A minibinder and its mutants against a bacterial AIG2-like protein

The surface that the binder covered was made of a short helical stretch, the loop leading into it, and neighbouring strand, loop and helix residues. It belonged to a bacterial gamma-glutamylcyclotransferase AIG2-like domain-containing protein, and its partner was a helical minibinder of 79 residues.

Target sequence: MSSPPPTFSEHLFSYGTLQLEPVQLATFGRKLDGREDAMPGYAMTMLKIDDPEVVATSGKTHHPVVAYTGQSGDRVTGTVFAITPEELQHADDYEVDSYRRDRVVLESGVAAWVYVDATSPRPA

Starting binder sequence: MTLAELTREIIRYMREQFRLQGVEEGFPNFLRVIEMALKRPEREGMSPAEKVRAMEEFFEALKEEADEGLLPAFLAFHF

Co-folded model of the target and the binder:
């Protein structure tokens, strides 16, 4: 009788802090195995901060976000990790409401999830 | 050392590291990672000793990231 295999059936692409070991440990309790990759058609953009209290407190009028542009020359590099469906749910529980999870096909051909600004245009 | 004492030590140490490396704007994003680091052991039902050990492991990883100059990643905090 064989045991069922581990279910690392989800892929999560990170262009940000999940690439750091302490964030992986904080989020999932383990160091993740990652591979370099890139998502085409996305770019870093600057979004205006609408809340006047945030502007007054932070001193910033804009913040960087990764958003879909659809431009063939745009790409965002990062790292793709294989994770379990349960781990993906924990990541969803943590992300702030201003972000959403997109499905993307990375340059390697891997289909993965990525968190982007909820105001980002959706890919076609 | 208690979990609360360790957590305060981590915050104090890392605040100074963000300041020394000129990336203070990323410190609020780092504090959200602290929140994650505290919530996971609770969700998993860890004992008090297990929680302290998990936070010690987390702190060692943070010190390595700071020593390698990788704190600017927190300026644009999202996974």
């Amino acid at each position: 009788m064989s045991s069922p295999p581990p279910t690392f059936s989800e892929h999560l692409f990170s262009y940000g802090t999940l690439q750091l070991e302490p964030v992986q440990l904080a989020t999932f309790g383990r160091k993740l195995d990652g591979r370099e990759d890139a998502m085409p058609g996305y770019a870093m953009t600057m979004l205006k901060i609408d809340d006047p209290e945030v502007v007054a407190t932070s001193g910033k009028t804009h913040h960087p976000v990764v958003a879909y542009t659809g431009q063939s020359g745009d790409r965002v590099t990062g790292t793709v990790f294989a994770i379990t469906p349960e781990e993906l749910q924990h990541a969803d529980d943590y992300e702030v409401d201003s972000y959403r999870r997109d499905r993307v096909v990375l340059e390697s051909g891997v289909a993965a999830w990525v968190y982007v600004d909820a105001t980002s245009p959706r890919p076609a | 050392m208690t979990l609360a004492e360790l957590t305060r030590e981590i915050i104090r140490y890392m605040r100074e590291q963000f300041r020394l490396q000129g990336v203070e704007e990323g410190f609020p994003n780092f504090l959200r990672v602290i929140e994650m680091a505290l919530k996971r052991p609770e969700r998993e039902g860890m004992s008090p000793a297990e929680k302290v050990r998990a936070m010690e492991e987390f702190f060692e990883a943070l010190k390595e990231e700071a020593d390698e100059g990788l704190l600017p990643a927190f300026l644009a905090f999202h996974f």

Every structure and effect described here was computed, and none was confirmed by experiment. Each mutant was compared with the parent sequence, meaning the best binder up to that point.

The A73L+F77P mutant was predicted to be an improvement and became the parent sequence. Leucine, in the binder's fourth helix, kept alanine's contact with target L20. In the binder's C-terminal loop, F77 had only grazed target T17, whereas proline lay against target Y15 and M44 and formed a backbone hydrogen bond with T17. Binder H78 gained hydrogen bonds, and binder R32 a salt bridge with target E95. Proline may have stiffened the tail in a suitable shape, though the two replacements were not tested separately.

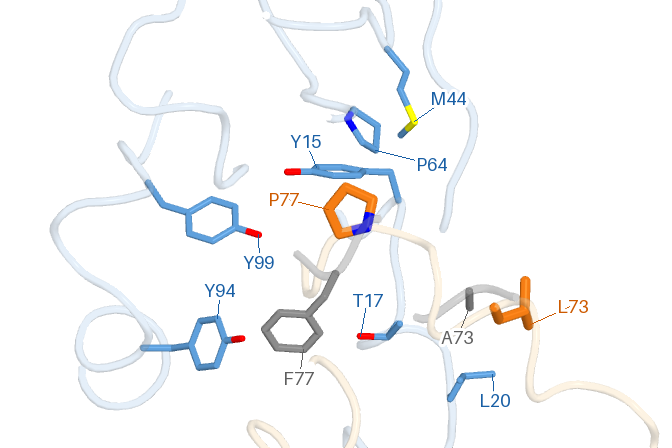
F77P and A73L near target Y15, T17, L20 and M44, with old side chains in gray, new ones in orange and target residues in blue. Dashes in these pictures mark polar contacts in a single prediction; a bond that most other predictions lack is treated as absent in the text.

With the parent sequence as the baseline, R43K+F74D greatly lowered predicted affinity. Lysine, in the second helix, exchanged arginine's contact with target H90 for a salt bridge with target D93. Binder F74 had covered target L20 and V23, but aspartate only brushed target P64, and the binder shifted. A carboxylate was probably a poor match for that nonpolar patch, although either replacement could have contributed.

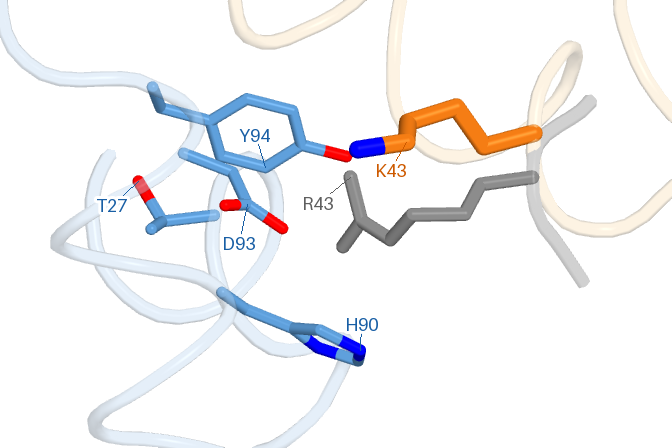
R43K beside target H90, D93 and Y94.

Set against the parent sequence, F58L+A76H was expected to bind more weakly. Leucine, in the third helix, kept phenylalanine's contact with target P22 but not A26. Histidine reached target Y15, M44 and P64, where alanine had scarcely met the surface. Binder P77 already used part of that site, so crowding was one possible explanation, and several contacts elsewhere were lost.

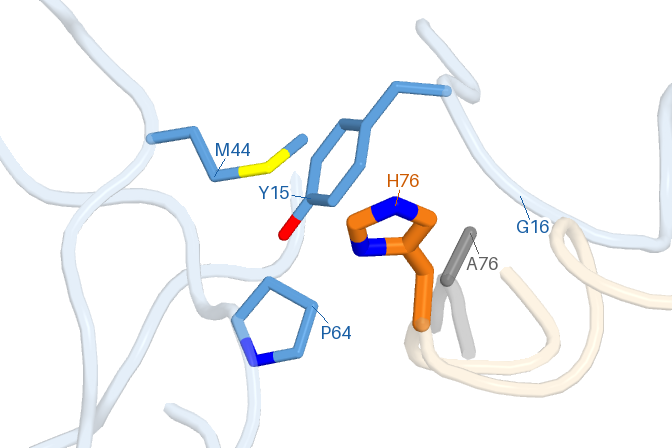
A76H near target Y15, M44 and P64, with the old binder laid onto the new pose.

The model suggested that A61L+E65M left recognition of the target about the same, and the parent sequence was kept. In the third helix, leucine sat more loosely against target E21 and P22 than alanine had, while methionine retained glutamate's contacts with target L20 and P22. Binder R32 lost its salt bridge, which implied that this bond was not indispensable.

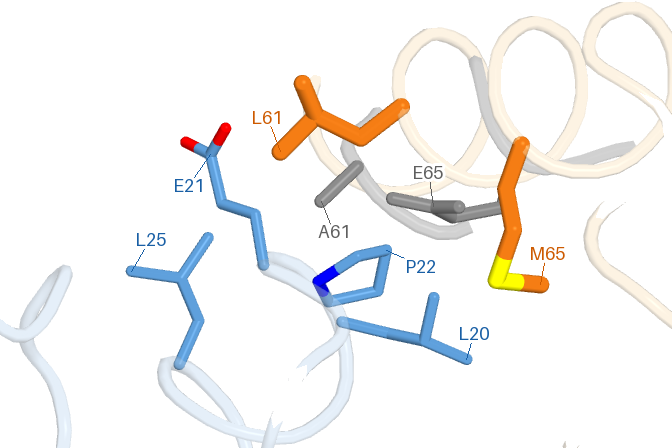
E65M and A61L beside target L20, E21, P22 and L25.

If the binder acquired P77R+F79Y, the complex was predicted to be far less stable. The mutant could not be placed reliably, so its contacts were unknown. In the parent sequence, F79 had nestled among target L18, A91, Y94, Y99 and Y115. An added hydroxyl might have fitted badly there, or arginine might have loosened the loop that proline had restrained.

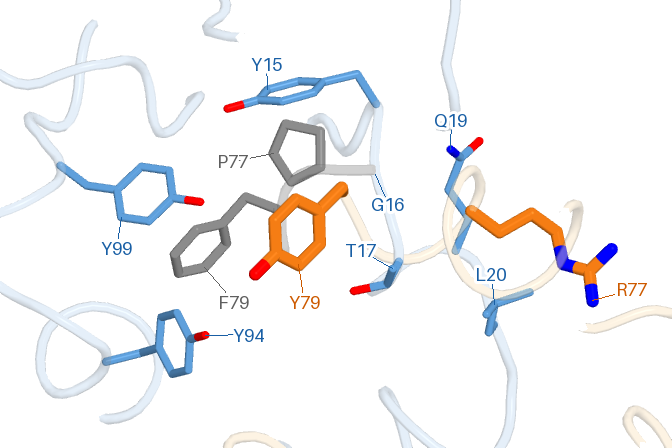
F79Y and P77R laid onto the earlier design's pose, near target Y15, T17, Y94 and Y99.

The computed effect of P77L+H78Y on affinity was strongly detrimental. No dependable binding arrangement emerged. Binder P77 and H78 had together hydrogen-bonded to the backbone of target T17 and L18. Such bonds require precise main-chain geometry, which either new side chain could have disturbed.

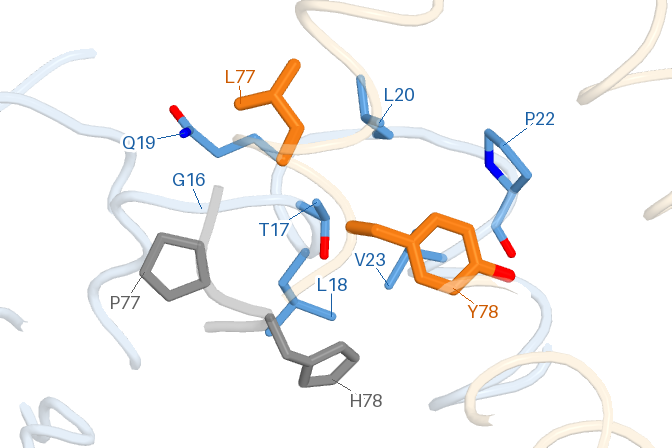
H78Y and P77L laid onto the earlier design's pose, near target G16, T17 and L18.

The A61S mutant was judged inconsequential for predicted binding and was not carried forward. Serine preserved alanine's packing against target E21 and P22 and added a hydrogen bond to E21. That bond may have brought little because both partners could otherwise have bonded to water.

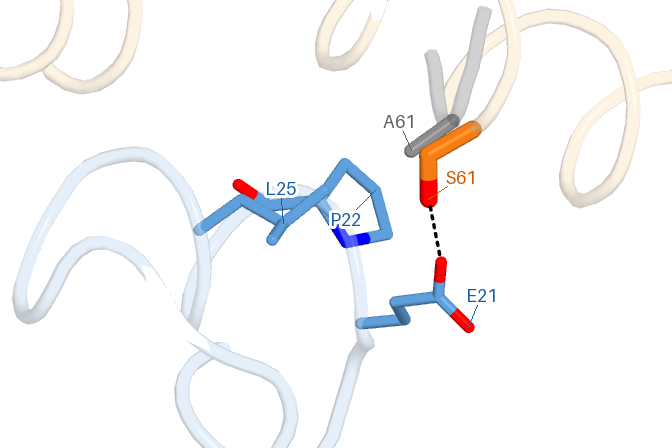
A61S beside target E21, P22 and L25.

Relative to the parent sequence, P77G+F79R lowered modelled affinity. Glycine still bonded to the backbone of target T17 but had no ring to rest on target Y15 and M44. Arginine touched target Y15 and Y115, giving up most of phenylalanine's packing and its backbone bonds to target S14, Y15 and G16. The tail appeared less well anchored at both positions.

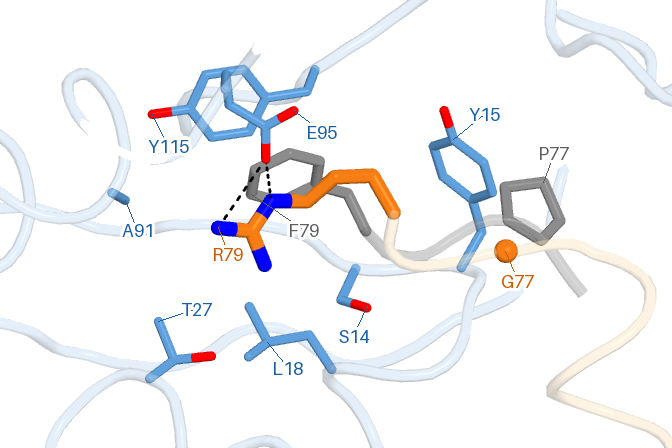
F79R and P77G with target S14, Y15, L18 and Y115.

Compared with the parent sequence, V33T+P77N was predicted to bind much more weakly. In the second helix, threonine, similar to valine in shape, stayed against target V23. Asparagine touched and hydrogen-bonded to target Y15 but lost proline's contact with target M44 and backbone bond to T17, and the binder moved. The larger local change was at position 77, although its share of the loss was not isolated.

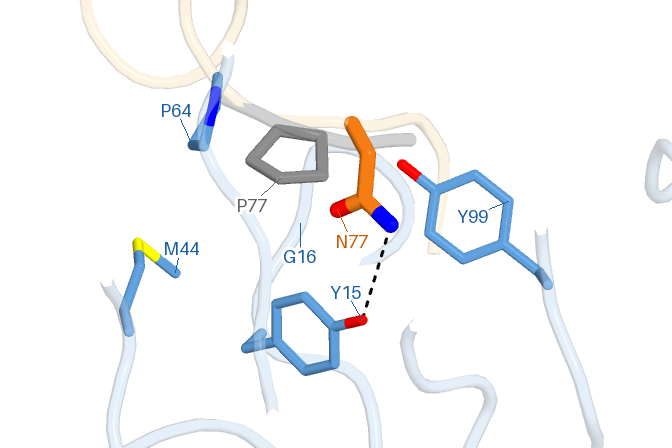
P77N near target Y15, G16, M44 and P64.

The model indicated that F58M did not appreciably affect recognition, and the parent sequence was retained. Methionine kept phenylalanine's contact with target P22 and gave up A26, just as leucine had. An aromatic ring therefore seemed unnecessary at binder position 58, which hinted that histidine had been the costlier replacement in F58L+A76H.

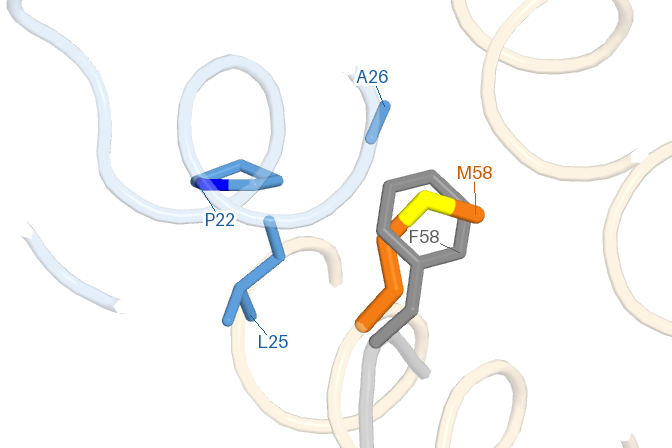
F58M beside target P22, L25 and A26.

With M46F+P77Y in the binder, the complex was expected to be much less stable. Binder M46 lay in a loop with no lasting target contact, and the mutant had no trustworthy placement. The likelier cause was the exchange of a compact, rigid proline for a bulky aromatic residue beside target Y15 and M44, but an effect of M46F could not be excluded.

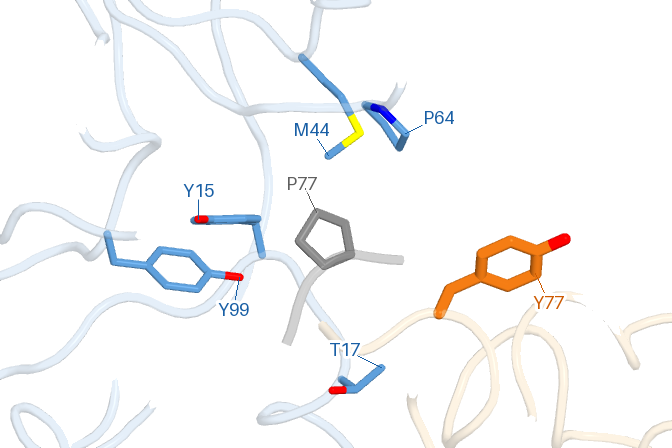
P77Y laid onto the earlier design's pose, near target Y15, T17, M44 and P64.

The predicted effect of L62S on affinity was beneficial, and this mutant became the parent sequence. Leucine, in the third helix, had rested against target P22, which the smaller serine hardly reached. Elsewhere, binder F79 gained packing against target Y15, and binder R43 left target H90. Removing bulk may have let the binder settle differently, but the contacts did not clearly account for the gain.

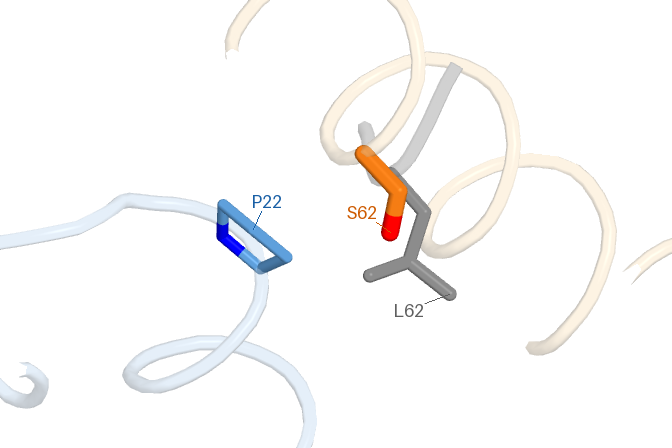
L62S beside target P22.

The computed verdict on L73M+A76N was favorable, and both replacements passed into the parent sequence. Methionine covered target L20 as leucine had. Asparagine, like alanine before it, only skimmed target G16 and T17, though it also approached M44. With the contacts so little changed, neither the reason for the improvement nor the replacement responsible was evident.

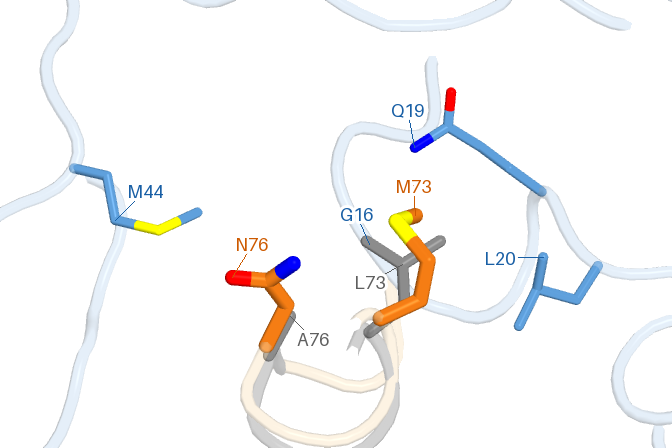
L73M and A76N near target G16, L20 and M44.

Taking the parent sequence as the reference, M36V+R40W sharply reduced predicted affinity. In the second helix, binder M36 had reached target T27 and Y94, while binder R40 had lain along target F28 and G29 and hydrogen-bonded to the backbone of L25. Valine instead met target L25 and A26, and tryptophan touched L25 without that bond. The binder shifted, and its P77 lost hold of target Y15 and T17. The long, flexible side chains had probably helped to set the binder's orientation, although their roles were not separated.

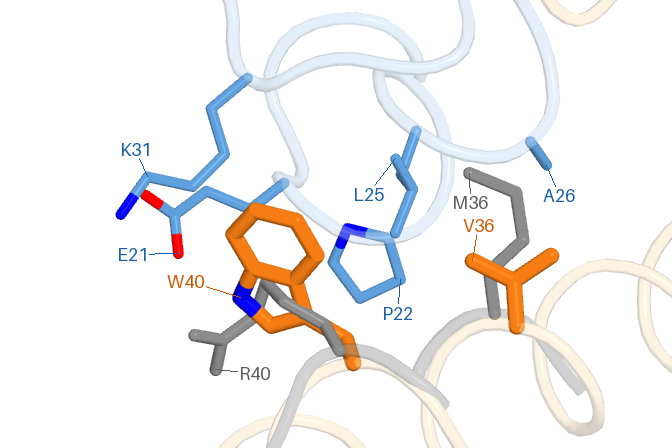
R40W and M36V near target L25 and A26, with the old binder laid onto the new pose.

Next to the parent sequence, the F79L mutant was modelled as the weaker binder. Phenylalanine had packed among target Y15, A91, Y94, Y99 and Y115. Leucine kept some backbone hydrogen bonds but packed only against target Y94 and E95, and binder P77 lost its contacts with target Y15 and T17. As a lone replacement, it suggested that hydrophobicity was not enough and that this tyrosine-rich pocket preferred a larger, flat ring.

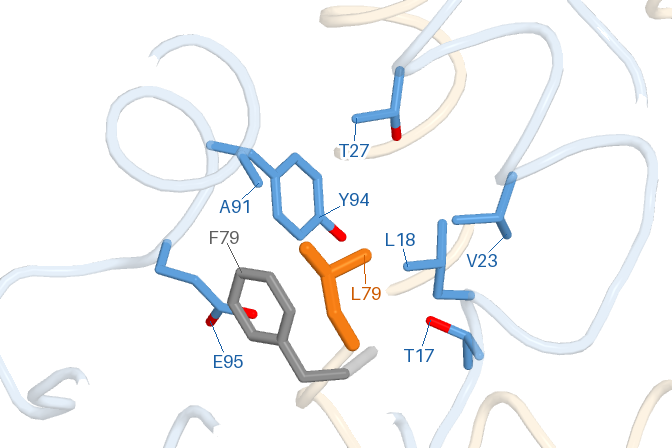
F79L among target L18, A91, Y94 and E95.

According to the model, F74R severely hindered recognition of the target. Phenylalanine, in the fourth helix, had covered target T17, L20 and V23, whereas arginine merely grazed T17. The binder moved, and its L70 and M73 came away from target L20. Together with the earlier aspartate mutant, this suggested that the nonpolar patch accommodated neither sign of charge at position 74.

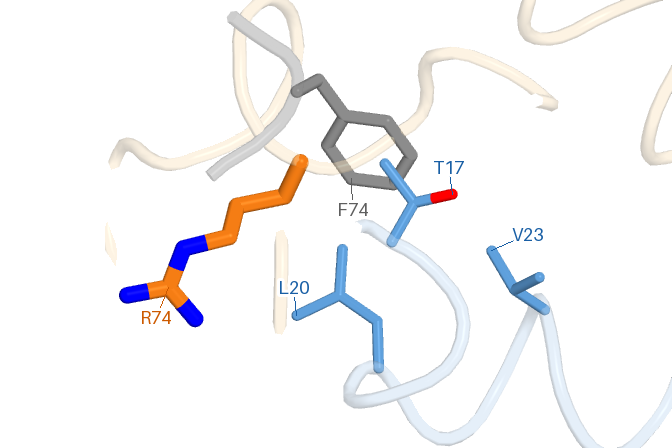
F74R beside target T17, L20 and V23.

Once the binder carried M73L+L75N, the predicted complex was far less stable. Leucine at 73 maintained the contact with target L20. Binder L75, in the terminal loop, had only brushed target P64, and asparagine made no persistent contact, yet binder P77 lost its packing against target Y15 and its bond to T17. Because leucine at 73 had served in earlier parent sequences, L75N was the likelier cause of so large a loss, perhaps through a change in the tail's shape.

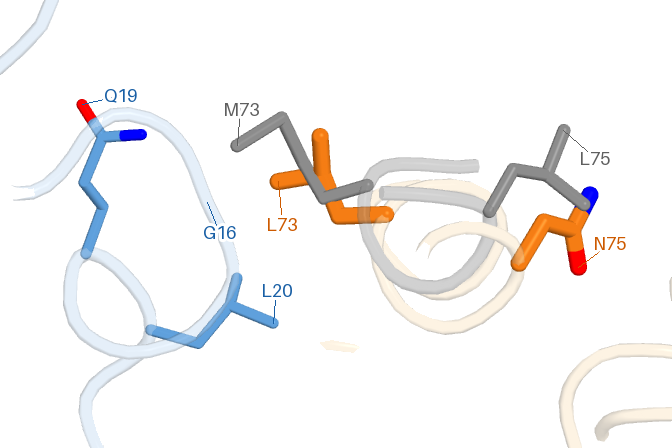
M73L and L75N near target G16, Q19 and L20.

The expected effect of E65M on affinity was detrimental. Methionine lay against target L20 and P22 as glutamate had, so the local contacts offered no explanation. Farther away, binder P77 lost its contacts with target Y15 and T17, and binder R32 its salt bridge. The same replacement had been tolerated alongside A61L in an earlier parent sequence, so its effect appeared to depend on the surrounding residues.

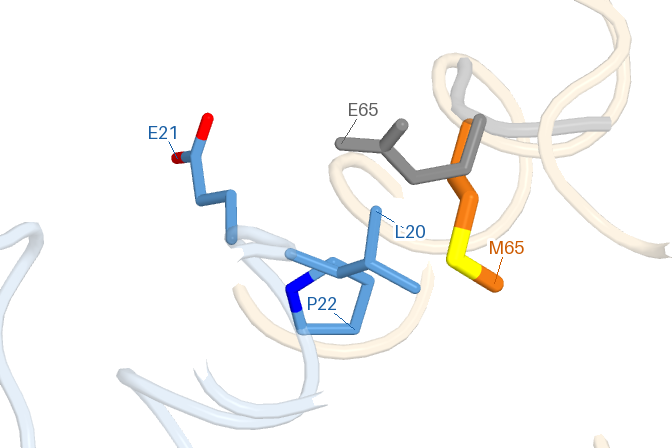
E65M beside target L20, E21 and P22.

The best binder of the series carried L62S+A73M+A76N+F77P relative to the starting sequence. It ranked far above the start in the predictions, and its interface was modelled with confidence.

Final binder sequence: MTLAELTREIIRYMREQFRLQGVEEGFPNFLRVIEMALKRPEREGMSPAEKVRAMEEFFEASKEEADEGLLPMFLNPHF

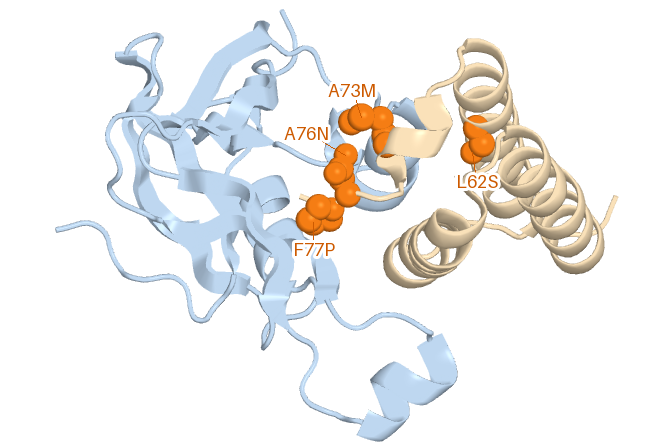
The whole final complex, with the target in pale blue, the binder in pale orange and the side chains that differ from the start as orange spheres.

The predictions favored, above all, a binder tail that hydrogen-bonded through its backbone along target S14 to L18. That tail had proline at 77 against target Y15, M44 and P64, histidine at 78, and phenylalanine at 79 in the tyrosine-rich pocket. Every mutant that gave up P77 fared worse, though each also carried another replacement. The second requirement was nonpolar cover for target L20 and V23, supplied by binder F74 with V33, L70 and M73. Long side chains at binder positions 36 and 40, methionine and arginine, appeared to steady the interface around target L25 to G29.

The third helix, facing target P22, was more permissive: methionine at 58 and serine at 61 were tolerated, and serine was preferred to leucine at 62, although glutamate at 65 was best kept. The predictions argued against charge at 74 and a smaller aliphatic side chain at 79. On the less direct evidence of paired replacements, they also disfavored tyrosine or arginine at 79, histidine at 76 and asparagine in place of L75.